# Side-chain replacements in a minibinder against a DUF4031 domain-containing protein

The target was a bacterial DUF4031 domain-containing protein.

Target sequence: MPVYVDKPIYEFKGMIMCHMIADTLEELHEMADKIGMKREWFQKNASFPHYDIPKMRREKAVKLGAIEVNRRELVYKMREIREKGNA

Starting binder sequence: QNFLNAFEDESSPNAKEIKSLIKELRAFAAARKAAGEDESPKEMLAAAKDAMFGVQLMLEIAEEGDVSKKMKKFVKKLAKDIQKKIDRLEKMLQ

Backbone model:
Amino acid sequence: MPVYVDKPIYEFKGMIMCHMIADTLEELHEMADKIGMKREWFQKNASFPHYDIPKMRREKAVKLGAIEVNRRELVYKMREIREKGNA
Amino acid sequence: QNFLNAFEDESSPNAKEIKSLIKELRAFAAARKAAGEDESPKEMLAAAKDAMFGVQLMLEIAEEGDVSKKMKKFVKKLAKDIQKKIDRLEKMLQ
Repeated sequence: MPVYVDKPIYEFKGMIMCHMIADTLEELHEMADKIGMKREWFQKNASFPHYDIPKMRREKAVKLGAIEVNRRELVYKMREIREKGNA
Repeated sequence: QNFLNAFEDESSPNAKEIKSLIKELRAFAAARKAAGEDESPKEMLAAAKDAMFGVQLMLEIAEEGDVSKKMKKFVKKLAKDIQKKIDRLEKMLQ
């Protein structure tokens, strides 16, 4: 089931971060658990629910099947998911 | 809103997409305000970063072309203003 990560381009607390989203919250949290991300990194109140994940956890997610996307692809995927009612 | 009226004649696909993204950004900001949420500096920073992510896409689209210089200038100013807010909030939280 698809999980998506963008490029690690922004800094937060000394780490280079990216966004991680998924088609459903269940898939999102399942991948988060697999890559060792705690719920404190889940941004449930953002315009689209996502995890902020550091570069090393991103690499693990990609090895586990997460799809790499650019910024435009991520925003358009968010719209798709939102229109389906899953976000 | 007055922004969307100012650019209503601009009809290229890239201009329409930038308008759509601005509409989404404003709808989210309005929803937060209508909810009456107290915003700590930490919450304000998260919202500003969320807004900046969307504005950075607008910049990418504007640089592809087929948008007016006026619209490109507007998006650049919006990005600059949000970055200043992020910088201020990050200093407060250090």

All structures and effects on binding described here were predicted computationally, not measured.

## Round 1: S20Q and A31K

In binder helix 2, Ser20 grazed target Arg79, and Ala31 had no consistent target contact. The variant ranked better, and both replacements were kept. Gln20 still only grazed Arg79 and Lys31 found no partner, so the contacts did not explain the gain.

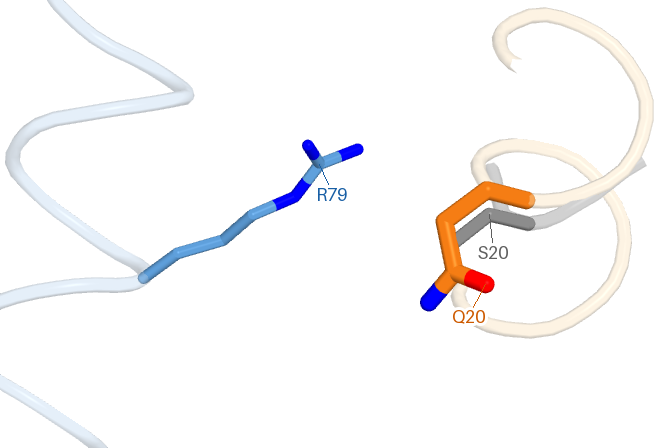
S20Q beside target Arg79, with the old side chain gray, the new one orange and the target blue. In every panel, a dashed line is a polar contact in that particular model; only those that persist from model to model count as bonds in the text.

## Round 2: E17A and D50Y

Binder Glu17 lay against target Tyr76 and formed a salt bridge with Arg79, while binder Asp50 hydrogen-bonded to target Ser47, including its backbone. The predicted effect was strongly negative. No reliable binding pose emerged, perhaps because alanine lacked the charge or tyrosine crowded the Ser47 loop.

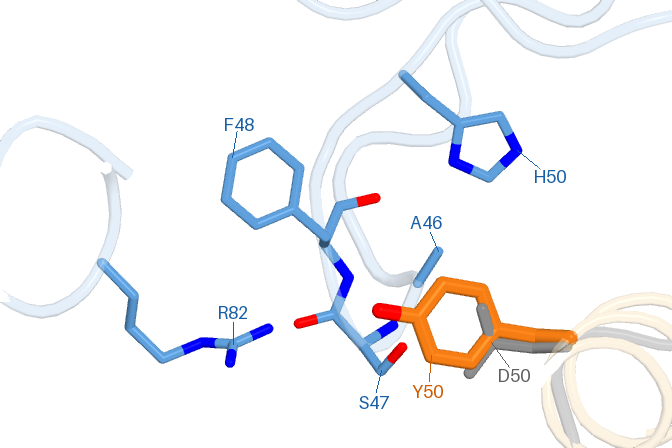
D50Y overlaid on the earlier pose, near target Ala46, Ser47 and Phe48.

## Round 3: F28L and L57S

Binder Phe28 rested on target Ala46 and Ser47, and binder Leu57 on target Arg71, Arg72 and Val75. This pair ranked far worse. The binder could not be placed confidently, plausibly because both smaller side chains offered less nonpolar surface.

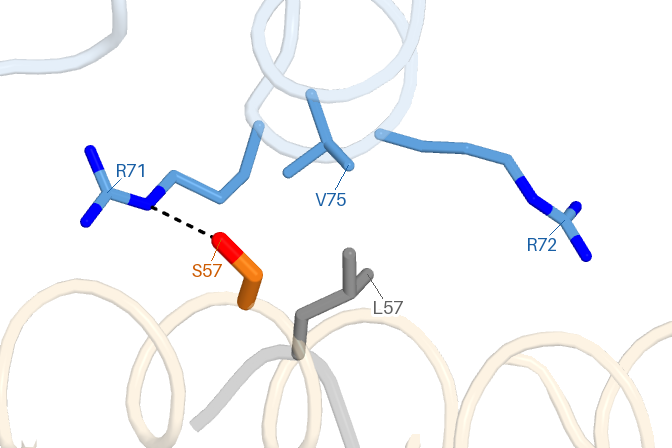
L57S with target Arg71, Arg72 and Val75.

## Round 4: F28S and F53D

Binder Phe28 covered the target's Ser47 loop, while binder Phe53 nestled among target His19, Arg71, Leu74 and Val75. Replacing both had a large negative predicted effect. The pose became uncertain, suggesting that small polar groups could not stand in for aromatic packing.

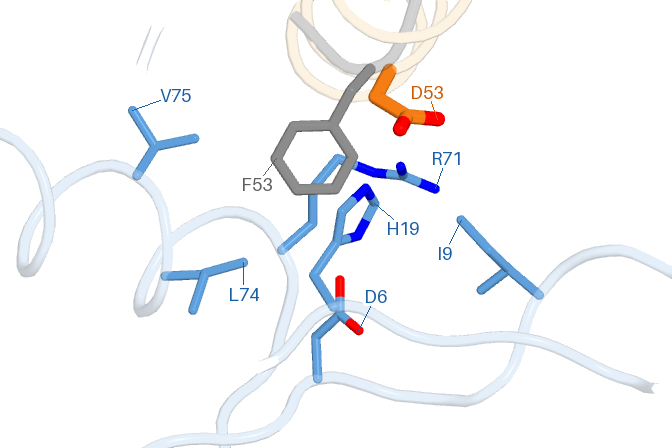
F53D overlaid on the earlier pose, among target His19, Arg71, Leu74 and Val75.

## Round 5: E17M and L57W

Binder Glu17 paired with target Arg79, and binder Leu57 met the target helix around Val75. The variant ranked far below the best design so far and had no dependable pose. Methionine could not form the salt bridge, and tryptophan may have been too bulky.

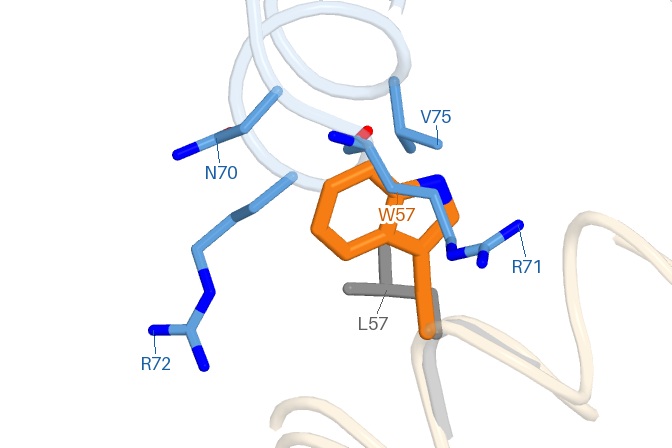
L57W overlaid on the earlier pose, against target Arg71, Arg72 and Val75.

## Round 6: F28K and F53W

The binder's Phe28 and Phe53 rings touched the target's Ser47 loop and the patch around Leu74, respectively. The ranking worsened sharply. With no trustworthy complex to inspect, either the charge of lysine or the size of tryptophan could have been responsible.

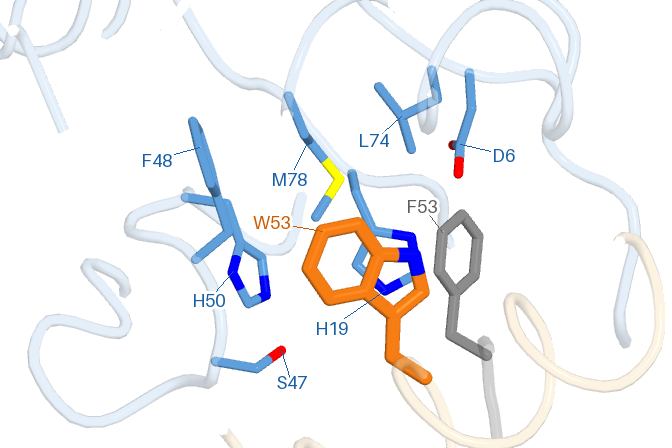
F53W near target His19, Phe48, Leu74 and Met78.

## Round 7: D50S and E60Q

Binder Asp50 hydrogen-bonded to target Ser47, and binder Glu60 formed a salt bridge with target Arg71. The neutral replacements ranked far worse and left the binding mode unresolved. Polarity alone seemed insufficient at one or both positions.

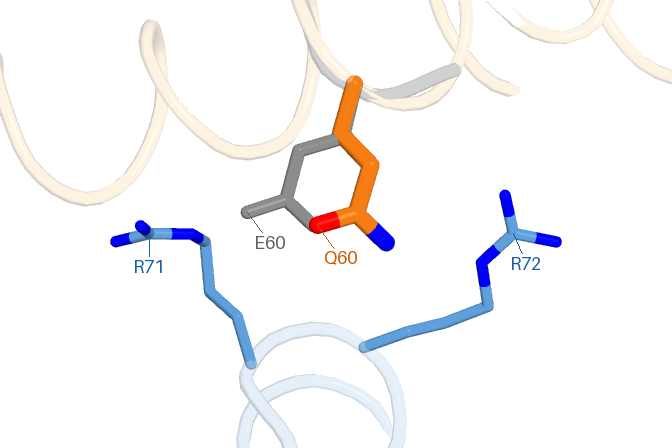
E60Q overlaid on the earlier pose, beside target Arg71 and Arg72.

## Round 8: L21D and F53W

Binder Leu21 brushed target Val75 and Arg79, while binder Phe53 sat between target His19 and the Arg71 helix. The predicted effect was large and negative.

Nevertheless, Asp21 formed a salt bridge with Arg79, and Trp53 kept the old packing, reached target Met78 and made a backbone hydrogen bond with Arg71. Binder Asp50, however, lost its packing against target Ser47. That loss, or the cost of putting a charge in place of leucine, may have outweighed the added contacts.

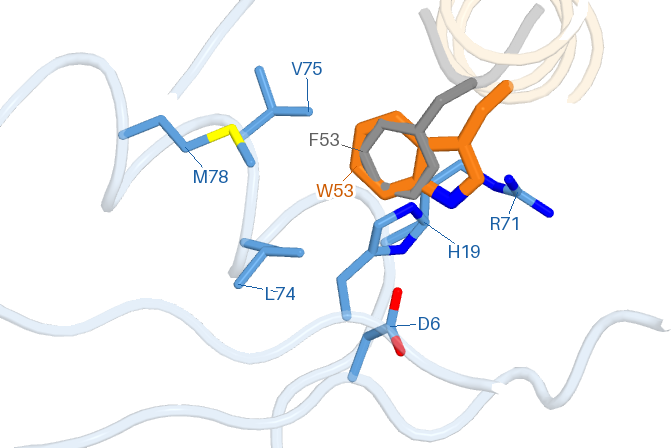
F53W among target His19, Arg71, Leu74, Val75 and Met78.

## Round 9: E60D and E64W

Binder Glu60 and Glu64 formed salt bridges with target Arg71 and Arg72, respectively. This design ranked much worse, and its placement was unreliable. Aspartate may have been too short, while tryptophan removed a complementary charge.

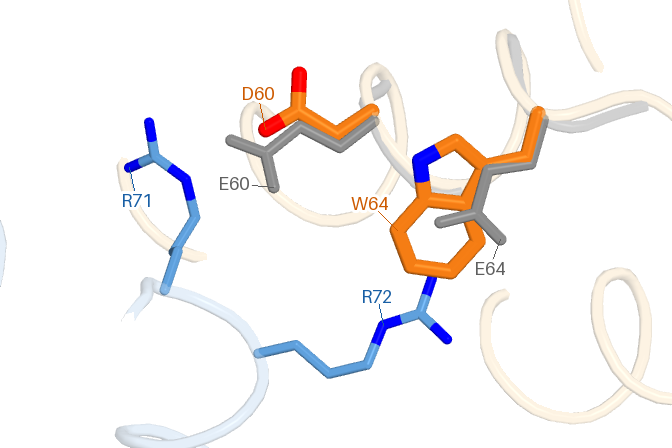
E60D and E64W overlaid on the earlier pose, with target Arg71 and Arg72.

## Round 10: D50S and E64P

In binder helix 3, Asp50 engaged target Ser47 and Glu64 engaged target Arg72. A strongly negative predicted effect followed, without a convincing pose. Both carboxylates were gone, and proline may also have distorted the helix.

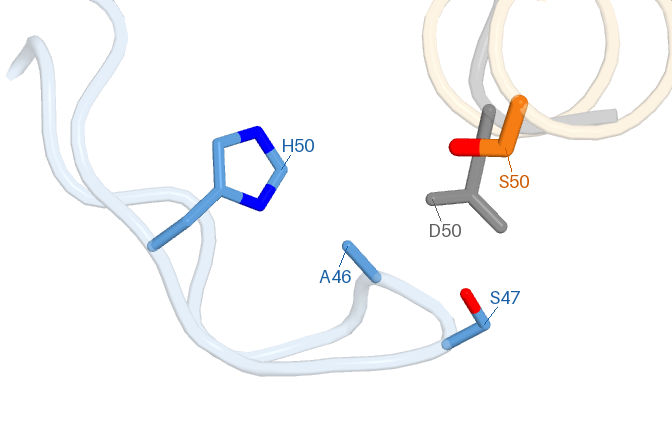
D50S overlaid on the earlier pose, near target Ala46, Ser47 and His50.

## Round 11: E24R and I61V

Binder Glu24 formed a salt bridge with target Arg79, and binder Ile61 leaned on target Arg72. The result ranked far worse. Its geometry was uncertain, but the reversed charge probably repelled Arg79, and valine offered less reach.

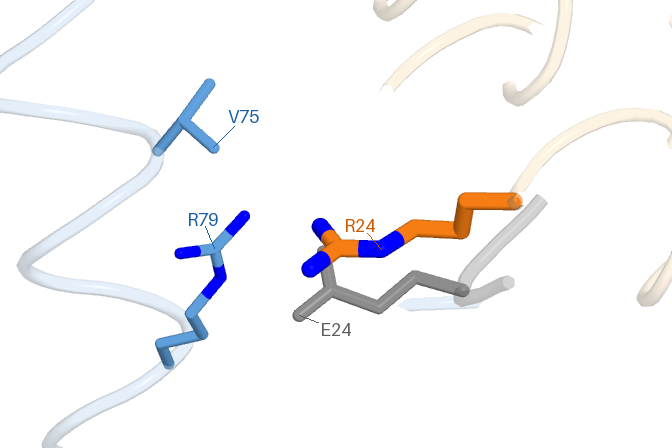
E24R with target Val75 and Arg79.

## Round 12: D50L and F53R

Binder Asp50 supplied hydrogen bonds to target Ser47, and binder Phe53 contacted the target patch containing Arg71 and Leu74. The predicted effect was heavily negative, and no pose was well supported. Leucine's side chain could not hydrogen-bond, and arginine likely suited neither the nonpolar patch nor its positive neighbor.

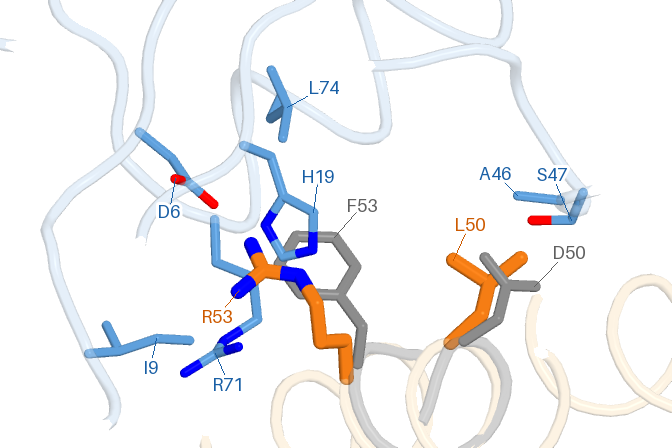
D50L and F53R overlaid on the earlier pose, with target His19, Ser47, Arg71 and Leu74.

## Round 13: L21F and F28A

Binder Leu21 lightly touched target Val75 and Arg79, while binder Phe28 lay over target Ala46 and Ser47. Together the replacements ranked much worse. The complex was poorly defined; a ring at position 21 apparently did not make up for removing the one at 28.

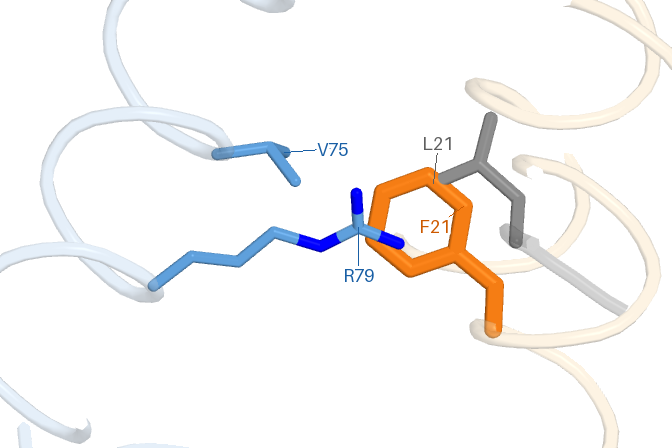
L21F beside target Val75 and Arg79.

## Round 14: F28L and D50E

Binder Phe28 and Asp50 both met the target's Ser47 loop. These conservative replacements ranked far worse. Leu28 touched Ser47 but no longer target Ala46, whereas Glu50 kept the hydrogen bonds and reached Ala46. The loop may have required a particular shape as well as suitable chemistry.

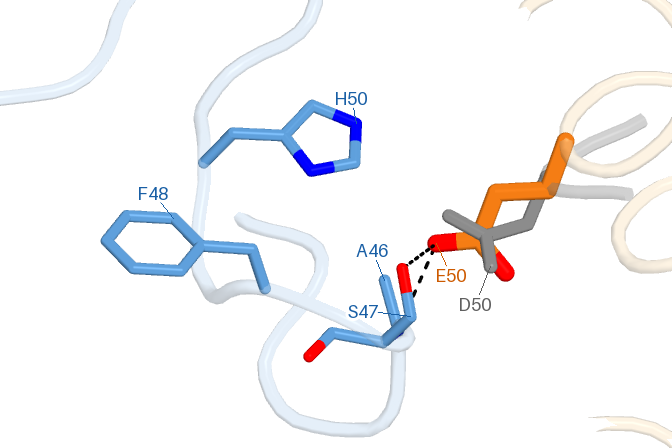
D50E with target Ala46, Ser47 and Phe48.

## Round 15: E17D and F28I

Binder Glu17 contacted target Tyr76 and Arg79, and binder Phe28 contacted target Ala46 and Ser47. The predicted effect was strongly negative, leaving no credible pose. Charge and hydrophobic character were preserved, which pointed to side-chain length or shape.

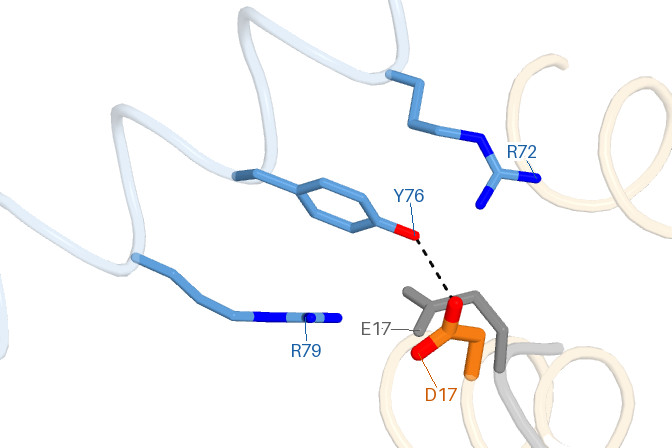
E17D near target Arg72, Tyr76 and Arg79.

## Round 16: N5K and G54R

Neither Asn5 in binder helix 1 nor Gly54 in helix 3 made a persistent target contact. The variant ranked far better and became the best design so far. Lys5 remained without a target partner, whereas Arg54 hydrogen-bonded to target Ser47. Reinforcing the loop contact was the likelier explanation, although neither replacement was tested alone.

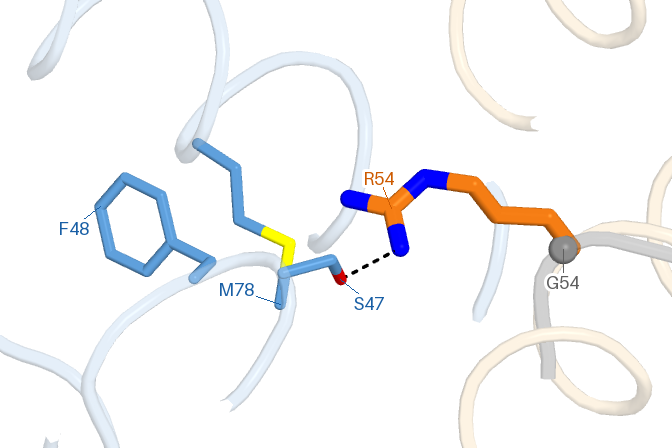
G54R with target Ser47, Phe48 and Met78.

## Round 17: E17L and R54A

Binder Glu17 engaged target Tyr76 and Arg79, and binder Arg54 reached target Ser47. Replacing them made the ranking far worse. Leu17 lay against target Arg72 and Val75 instead, and Ala54 had no lasting contact. Binder Asp50 and Phe53 gained packing with target Ala46 and Met78, respectively, which apparently did not offset the lost polar interactions.

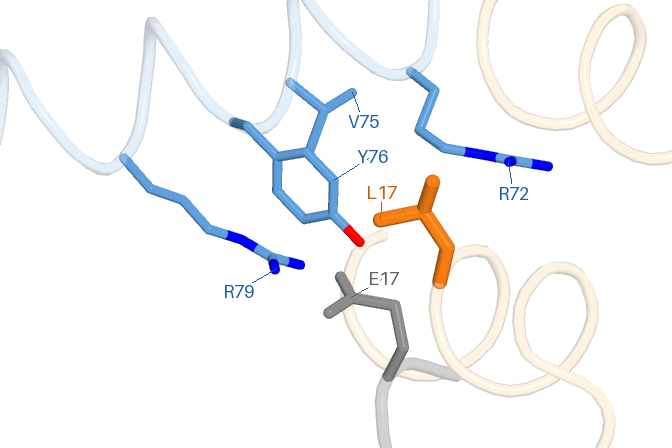
E17L among target Arg72, Val75, Tyr76 and Arg79.

## Round 18: E17L and E60D

Binder Glu17 and Glu60 paired with target Arg79 and Arg71, respectively. The predicted effect was sharply negative. The binder's position was unresolved, possibly because one salt bridge was removed and the other strained by a shorter side chain.

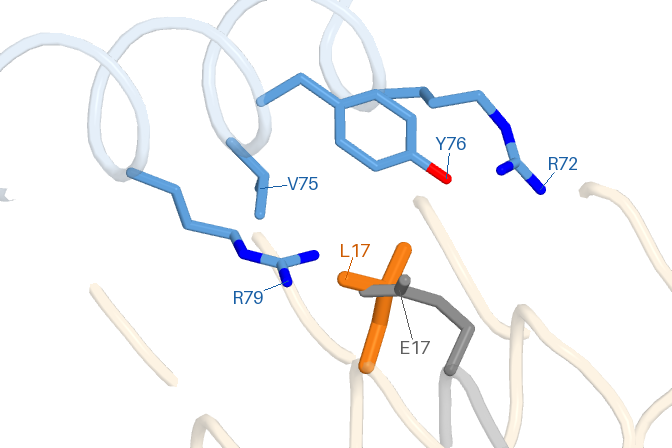
E17L with target Arg72, Val75, Tyr76 and Arg79.

## Round 19: L21I and K42M

Binder Leu21 skimmed target Val75 and Arg79, and binder Lys42 had no regular target contact. The variant ranked worse than the best design so far. Ile21 retained only the faint Arg79 contact, and Met42 gained none. These small differences did not clearly explain the result.

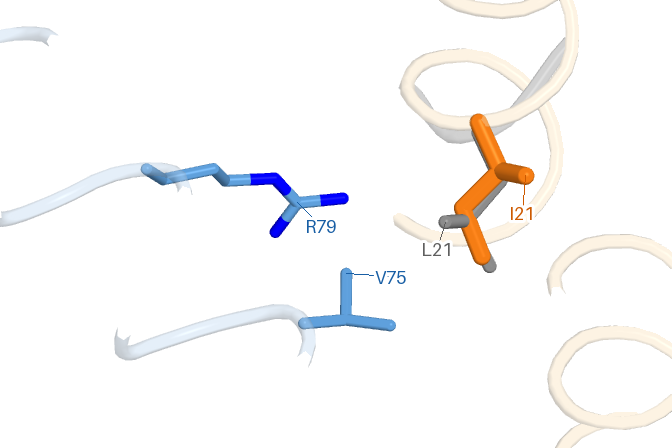
L21I beside target Val75 and Arg79.

## The final design

The best design overall came from round 16. It carried N5K, S20Q, A31K and G54R, ranked far better than the start and had a confidently predicted interface.

Final binder sequence: QNFLKAFEDESSPNAKEIKQLIKELRAFAAKRKAAGEDESPKEMLAAAKDAMFRVQLMLEIAEEGDVSKKMKKFVKKLAKDIQKKIDRLEKMLQ

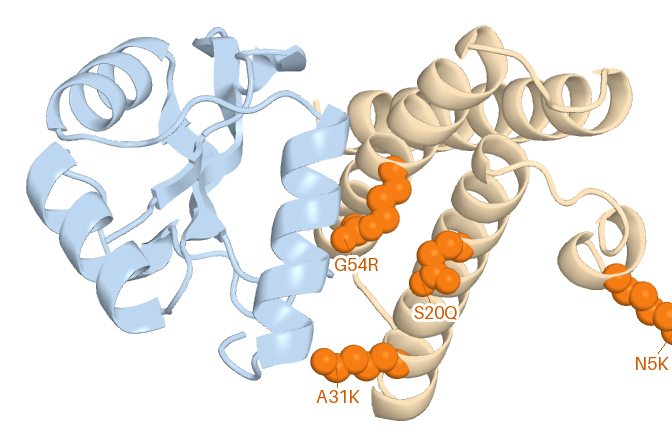
The final complex, with the target pale blue, the binder pale orange and side chains that differ from the start as orange spheres.

## What the predictions favored

The predictions favored a nonpolar center flanked by acidic side chains. Binder Phe53 and Leu57 formed that center, against target His19 and the helix bearing Leu74 and Val75, with binder Gln56 and Ile61 resting on target Arg71 and Arg72. Binder glutamates matched the target's arginines: Glu17 and Glu24 with Arg79, Glu60 with Arg71, and Glu64 with Arg72. At the target's Ser47 loop, the preferred binder combination was an aromatic ring at 28, a short acid at 50 and a long hydrogen-bond donor, arginine, at 54.

Because replacements came in pairs, these individual preferences remained inferences. The predictions argued against neutralizing, reversing or shortening the glutamates, replacing Phe28 or Asp50, and putting polar residues or tryptophan at 53 or 57. They favored keeping the existing fit intact while reaching the Ser47 loop from a previously unused position.